Side-chain replacements in a minibinder against bleomycin resistance protein

The target is bleomycin resistance protein: MDYQTVIPEFVVSNIEKSRHFYCDLLGFSVEYERPEEKFLFLSLEDCQLMLEEGSAEELAQLTYPFGRGVNISFGIEDVPQLHQKLLEADYPIHRPLTKREFRVGDSFIYPHEFAILDPDGYFLRFSE

The starting binder is: GYMIISFTLKNGTVLSFPAPMADKDPLEQAKEKLEKYLNWLDWVGVLEEVESIRYRFFDDPLPQ

Modelled complex:
Amino acid sequence: MDYQTVIPEFVVSNIEKSRHFYCDLLGFSVEYERPEEKFLFLSLEDCQLMLEEGSAEELAQLTYPFGRGVNISFGIEDVPQLHQKLLEADYPIHRPLTKREFRVGDSFIYPHEFAILDPDGYFLRFSE
Amino acid sequence: GYMIISFTLKNGTVLSFPAPMADKDPLEQAKEKLEKYLNWLDWVGVLEEVESIRYRFFDDPLPQ
């Protein structure tokens, strides 16, 4: 497995709830884990993310939503497909699916993007 | 049309969820969406932190 140059890590309130969200719902894979540390290293396509459940002391210092002032944009191949999967699961959409227009030299690209909140309120964007 | 359902938490956080509406029974659609969002808030563990709920309805298509 090739590590990306920058890999975000989230402190989460419940590792099994986050595992379900990222793996079962969003389709991330567990590359490796340290169950005794309640730690997961996840990937989806070229994106990588680490999760670790906070200790009682750490979580006492955090209030919902976690990650205030930060968002993470995941570049994935088929954004409308993931969006549809979330709709079919009745998962709330925080920012609706949009088709953006960006000029690149003498042409345009038209990436899709939407946003959701993870179980701890981390702001996740999915973009092509 | 579309609706926006917003939840204000006791700590002042506002969570907003826009959703499209079919051209039918708008009250029934709002009740259905509210039930699903409340279940989600319970699942994430902040349902007891909800202080108020606000609905807004719009005739236009859901904006981008």

All structures and binding effects described here are computed, and none has been measured.

The first mutant, V44T+L62M, is expected to be a weaker binder than the starting design, which remains the running best until a mutant improves on it. Thr44 in the binder's first helix still rests against target Pro119, and loop residue Met62 against target Pro96, but binder Gln64 loses its contact with target Thr98. Threonine's hydroxyl may suit the nonpolar proline ring less well than valine's methyl group, although neither replacement is tested alone.

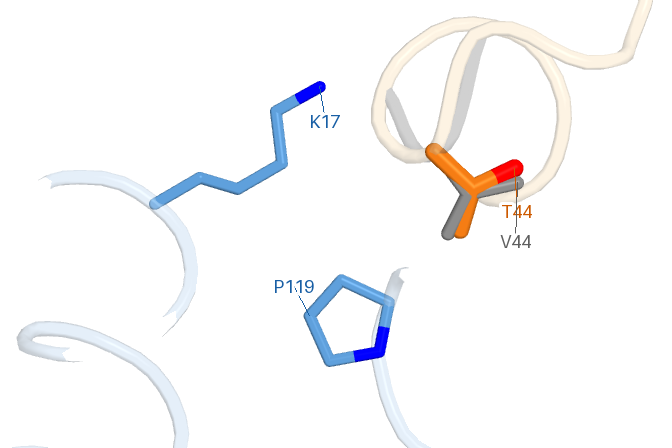
V44T is shown with the old side chain in gray, the new one in orange, and target Lys17 and Pro119 in blue. Dashes in these pictures mark polar contacts in a single prediction; the text counts only contacts that most of the models share.

V46F+L62V gives a much weaker predicted binder. In the running best, loop residues Val46 and Leu62 lie against target Tyr64 and Pro96, respectively. Both positions stay hydrophobic, one growing and one shrinking, but the mutant cannot be placed reliably on the target, so no contacts explain the loss.

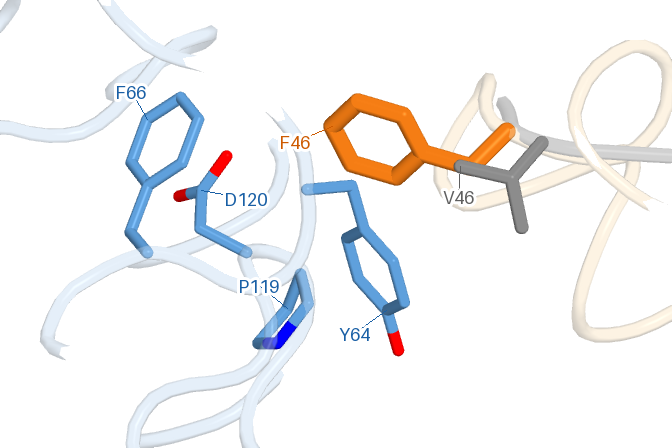
V46F is shown with target Tyr64, Phe66, Pro119 and Asp120.

W40M+V46F is also expected to bind much more weakly. Trp40, in the binder's first helix, normally hydrogen-bonds to target Tyr91 and covers Tyr91, Pro92 and Leu117. Methionine lacks both its broad ring and its NH donor. That loss may matter, but the modelled complex is uncertain, and the repeated V46F could be responsible.

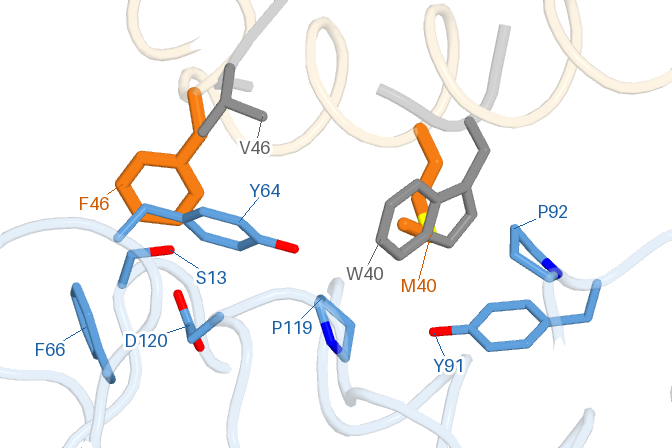
W40M+V46F appears with target residues including Tyr64, Tyr91 and Pro92.

With T13S+Q64T, the prediction is a weaker binder. Thr13 in the binder's second strand sits against target Pro65, whereas serine, one methyl group smaller, hydrogen-bonds to target Arg68 instead. The shortened terminal residue only grazes target Thr98, and binder Trp40 loses contact with target Leu117. The new hydrogen bond apparently does not make up for the reduced packing.

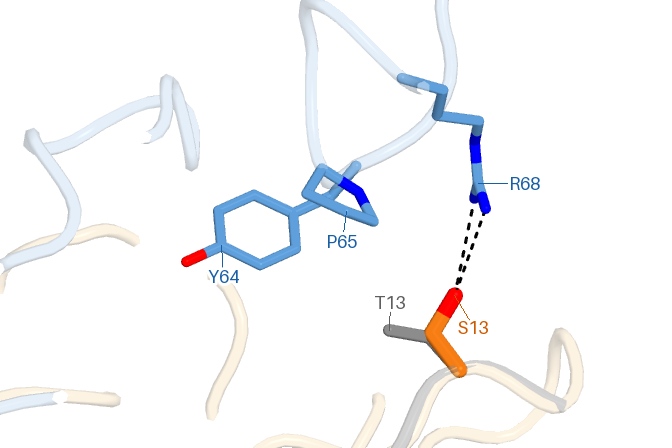
T13S is shown beside target Tyr64, Pro65 and Arg68.

L9F+Q64E is expected to be a much weaker binder. Phe9 in the first strand keeps leucine's contact with target Tyr64, while the negatively charged Glu64 retains little of glutamine's contact with target Thr98. Binder Leu15 gains packing against target Leu117, and the backbone of binder Val44 gains a hydrogen bond to target Lys17. These contacts do not account for so large a decline.

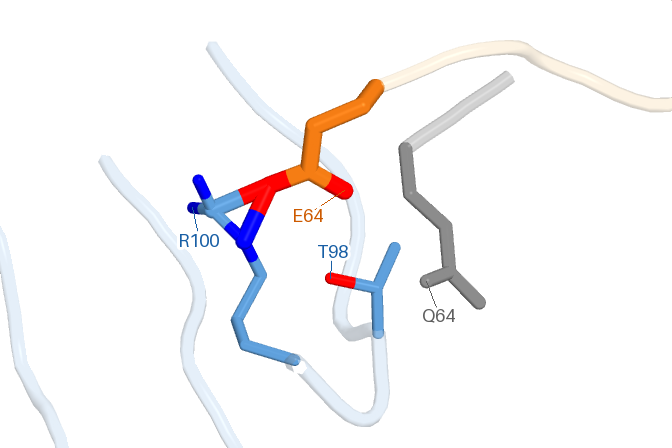
Q64E appears with target Thr98 and Arg100, with the old binder laid onto the new pose.

Predicted binding falls steeply for L15F+W40H. Leu15 in the binder's second strand originally meets target Tyr64, and phenylalanine adds bulk there. Histidine at position 40 can still form hydrogen bonds, but offers target Tyr91 and Pro92 a smaller, more polar ring. No dependable complex emerges to show which change matters.

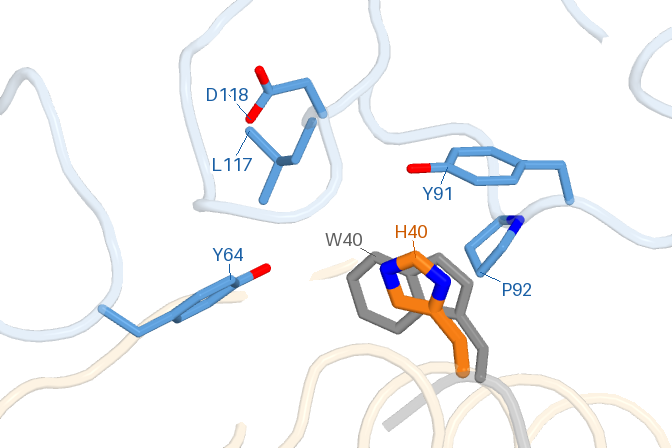
W40H is shown with target residues including Tyr91, Pro92 and Leu117.

W40Y+W43I is likewise expected to be a far weaker binder. It removes both interface tryptophans from the first helix, including Trp43, which lies against target Lys17 and Pro119 and hydrogen-bonds to Lys17 through its backbone. The loss of two broad rings is a plausible cause, though the mutant's position on the target is unresolved.

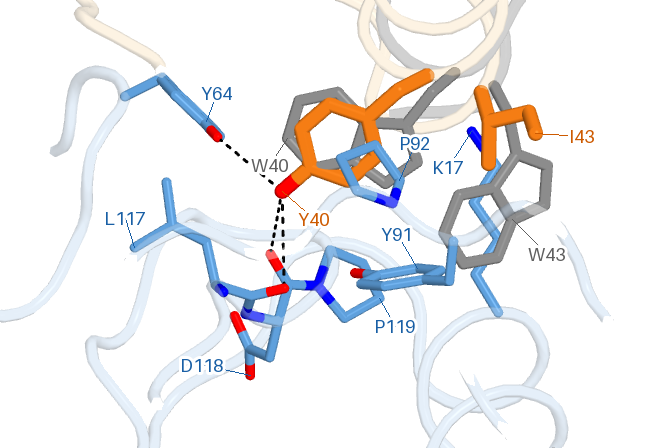
W40Y+W43I appears with target residues including Lys17, Tyr91, Pro92 and Pro119.

F17M+K36G yields a weaker predicted binder. Phe17 in the second strand presses against target Pro92 and His94, which methionine hardly reaches. Binder Lys36 packs against target Asp90 and forms a salt bridge with it, whereas glycine makes no lasting contact and may also loosen the helix. Either loss could contribute.

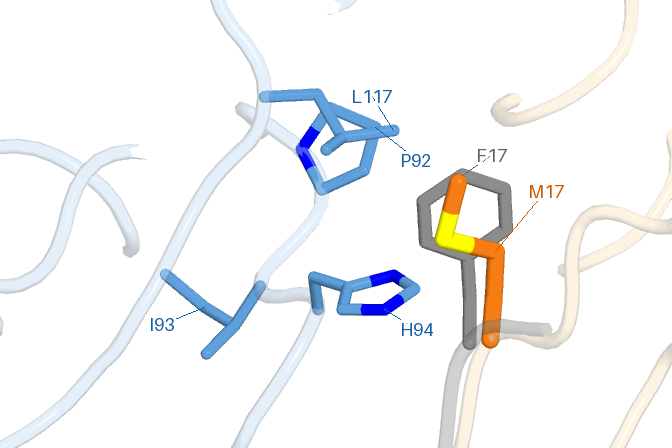
F17M is shown with target Pro92, Ile93, His94 and Leu117.

L15E+K36L is expected to bind more weakly than the running best. Glu15 stays against target Tyr64 and adds a hydrogen bond to it, while Leu36 touches target Asp90 and Pro92 but cannot form a salt bridge. Binder Trp43 and Val44 gain contacts with target Tyr91 and Tyr64, respectively, and binder Pro18 leaves target Pro96. The lost charge pair, or the cost of partly burying glutamate, may outweigh the gains.

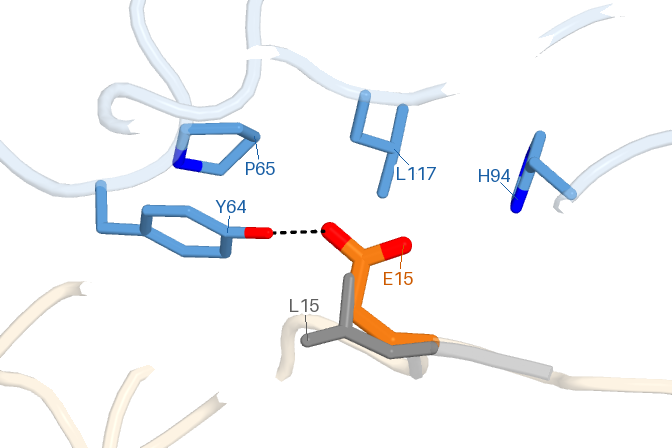
L15E appears with target Tyr64, Pro65, His94 and Leu117.

A much weaker binder is predicted for F17W+W40F, which swaps two aromatic residues. Trp17 keeps target Pro92 but loses His94. Phe40 still covers target Tyr91 and Pro92, without the hydrogen bond or the Leu117 contact. Binder Leu9 and Gln64 also lose their packing. Aromatic character alone therefore seems insufficient for this pair of positions.

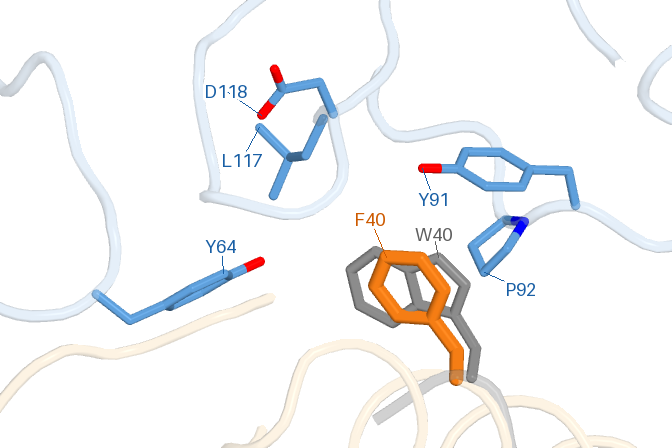
W40F is shown with target residues including Tyr91, Pro92 and Leu117.

L15P+Y37N is expected to be a weaker binder. Pro15 only brushes target Tyr64 and Leu117, and Asn37 in the helix gives up tyrosine's contact with target Pro92. Although binder Phe17 now reaches target Leu117, both replacements remove packing surface, and proline may also distort the strand.

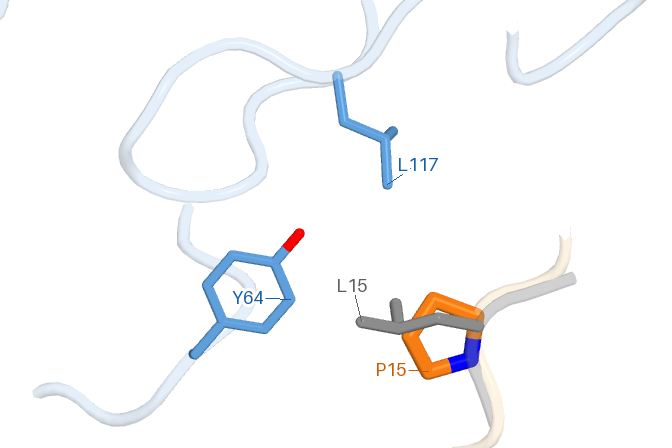
L15P appears beside target Tyr64 and Leu117.

For W40M+V44E, expected binding is much weaker. The tryptophan facing target Tyr91 is again removed, and a charged side chain replaces the valine against target Pro119. Both changes plausibly suit these largely nonpolar surfaces poorly, but there is no trustworthy bound structure to confirm it.

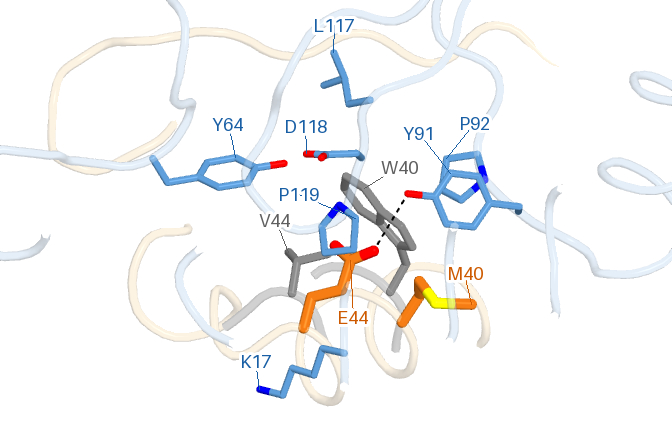
W40M+V44E is shown with target residues including Lys17, Tyr91 and Pro119.

L15Y+P18E also gives a much weaker predicted binder. Two nonpolar strand residues, which contact target Tyr64 and Pro96 respectively, become larger and more polar. The mutant has no well-defined placement, leaving the cause open.

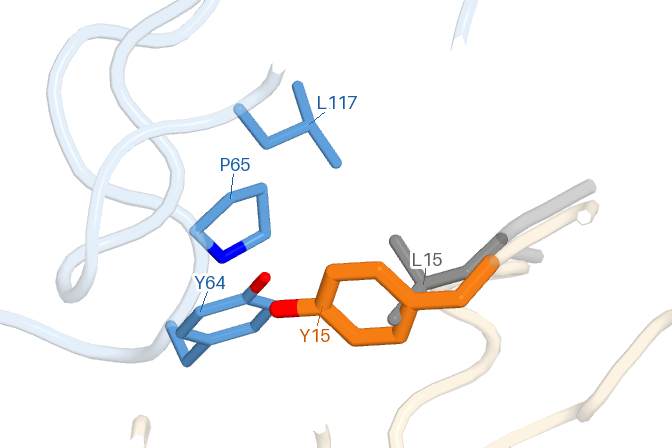
L15Y appears with target Tyr64, Pro65 and Leu117, with the mutant laid onto the earlier design's pose.

S16P+P18A is expected to be a stronger binder and becomes the running best, with both replacements carried forward. Pro16 keeps serine's backbone hydrogen bond to target His94 and adds packing against it. Ala18 still contacts target Pro96 and forms a backbone-to-backbone hydrogen bond with target Ile93. Alanine has the backbone NH that proline lacks, which may let the strand pair with this target loop. Elsewhere, binder Lys33 gains a salt bridge with target Asp90, and binder Trp40 loses target Leu117. The gain cannot be assigned to either replacement alone.

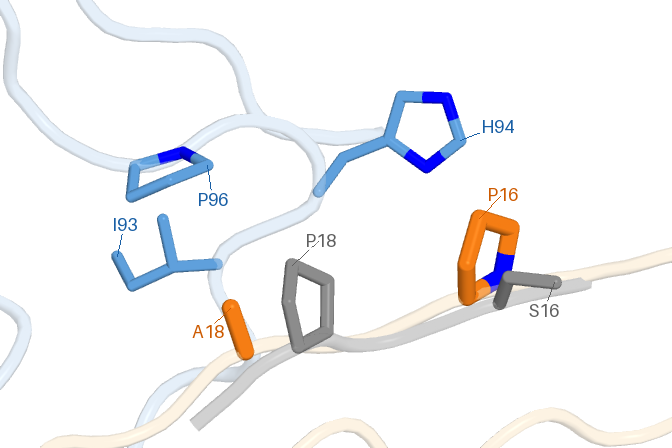
S16P+P18A is shown with target Ile93, His94 and Pro96.

Against this new running best, L15V+Q64M is predicted to bind much more weakly. The shorter Val15 makes only marginal contact with target Tyr64 and Leu117. At the binder's terminus, a backbone hydrogen bond to target Thr98 gives way to one with the backbone of target Lys99. Valine may lack the reach to cover Tyr64, though the altered tail could also contribute.

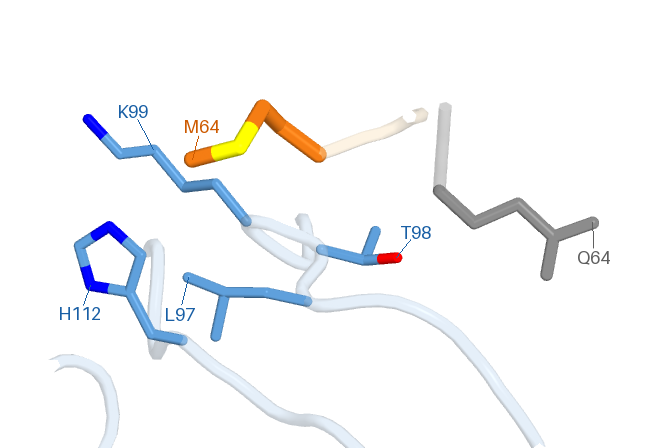
Q64M appears with target Leu97, Thr98, Lys99 and His112, with the old binder laid onto the new pose.

W40I+V46W is expected to be a weaker binder. Ile40 keeps contact with target Tyr91 but loses the hydrogen bond and the packing against Pro92. Trp46 spans target Tyr64 and Phe66 and hydrogen-bonds to Asp120 and the Pro119 backbone. Binder Leu15 and Phe17 gain packing, while binder Trp43 leaves target Pro119. The decline is milder than for the other mutants lacking Trp40, perhaps because Trp46 partly compensates, although the parent design also differs.

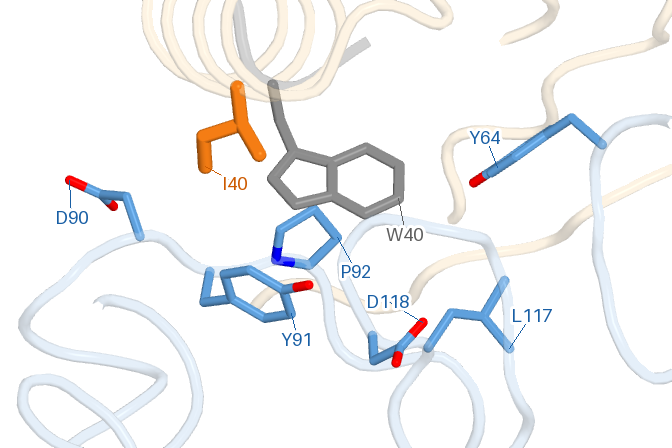
W40I is shown with target residues including Asp90, Tyr91 and Pro92.

With F17P+K36I, predicted binding is much weaker. Phe17 in the running best contacts target Pro92 and Leu117, whereas proline merely skims His94. Its neighbors Pro16 and Ala18 lose their backbone hydrogen bonds, and binder Ala19 pairs with target Ile93 instead, suggesting that the strand has slipped. Binder Leu9 also leaves target Tyr64. Ile36 lies against target Asp90 and Pro92 without lysine's salt bridge.

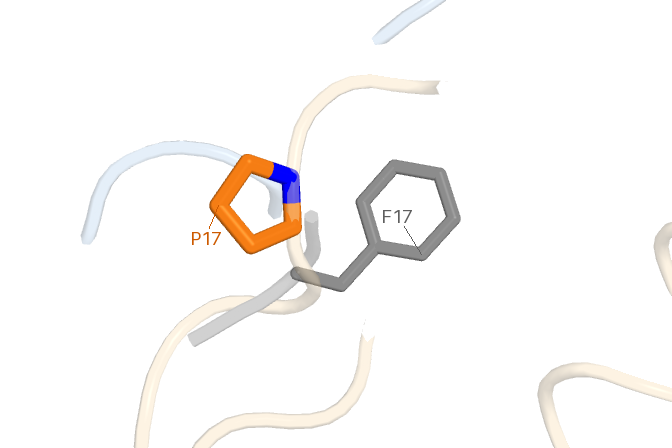
F17P is shown with the old binder laid onto the new pose and no target residue near enough to draw.

K33R+P63L is expected to be a stronger binder, and both replacements are kept. Arg33 in the helix preserves the salt bridge with target Asp90. In the binder's tail, Pro63 scarcely meets target residues 96 to 98, whereas leucine settles against target His83 and Leu97. Binder Phe17 also adds contacts with target Ile93 and His94. Leucine's longer hydrophobic side chain is a plausible source of the gain, but its effect is not separated from that of arginine.

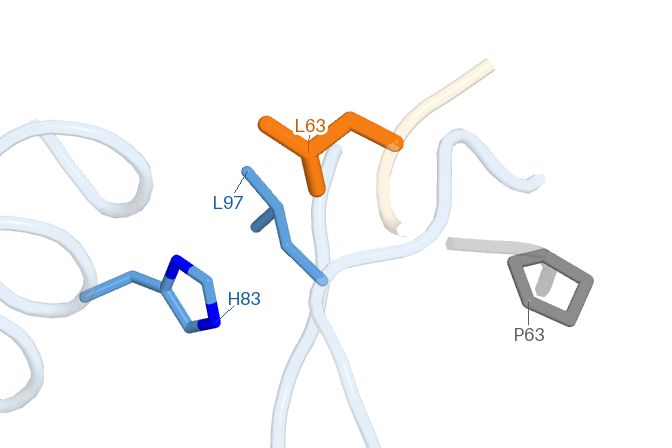
P63L appears with target His83 and Leu97, with the old binder laid onto the new pose.

The best design overall carries S16P+P18A+K33R+P63L. It is expected to be a much stronger binder than the starting design, and its interface is predicted with confidence. Its sequence is: GYMIISFTLKNGTVLPFAAPMADKDPLEQAKERLEKYLNWLDWVGVLEEVESIRYRFFDDPLLQ

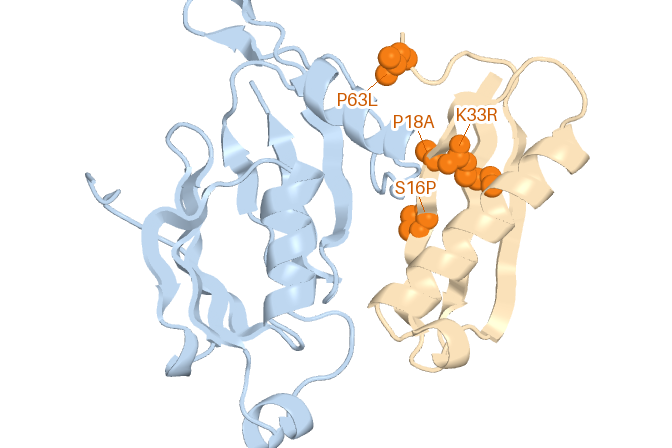
The final complex is shown with the target in pale blue, the binder in pale orange and the side chains that differ from the start as orange spheres.

The predictions favor a binder that engages the target's Asp90 to Leu97 loop with a strand, a helix and its tail. On the strand, Pro16 and Ala18 supply backbone hydrogen bonds on either side of the aromatic Phe17. On the helix, positive side chains at 33 and 36 pair with target Asp90, Tyr37 and Trp40 cover the target's Tyr91 and Pro92 patch, and Trp43 and Val44 meet target Pro119. In the tail, leucines at 62 and 63 give hydrophobic contact with target Pro96, Leu97 and His83. Binder Leu9, Leu15 and Val46 form a further nonpolar group around target Tyr64.

The predictions disfavor replacing the binder's Trp40, Leu15 or Phe17, removing the charge at 36, making position 44 polar, placing phenylalanine at 46, or exchanging the terminal Gln64. Because every replacement is tested in a pair, these single-position preferences remain inferences. New hydrogen bonds accompany stronger predicted binding when the replaced positions keep their packing, and do not rescue mutants that give up packing or a salt bridge at those positions.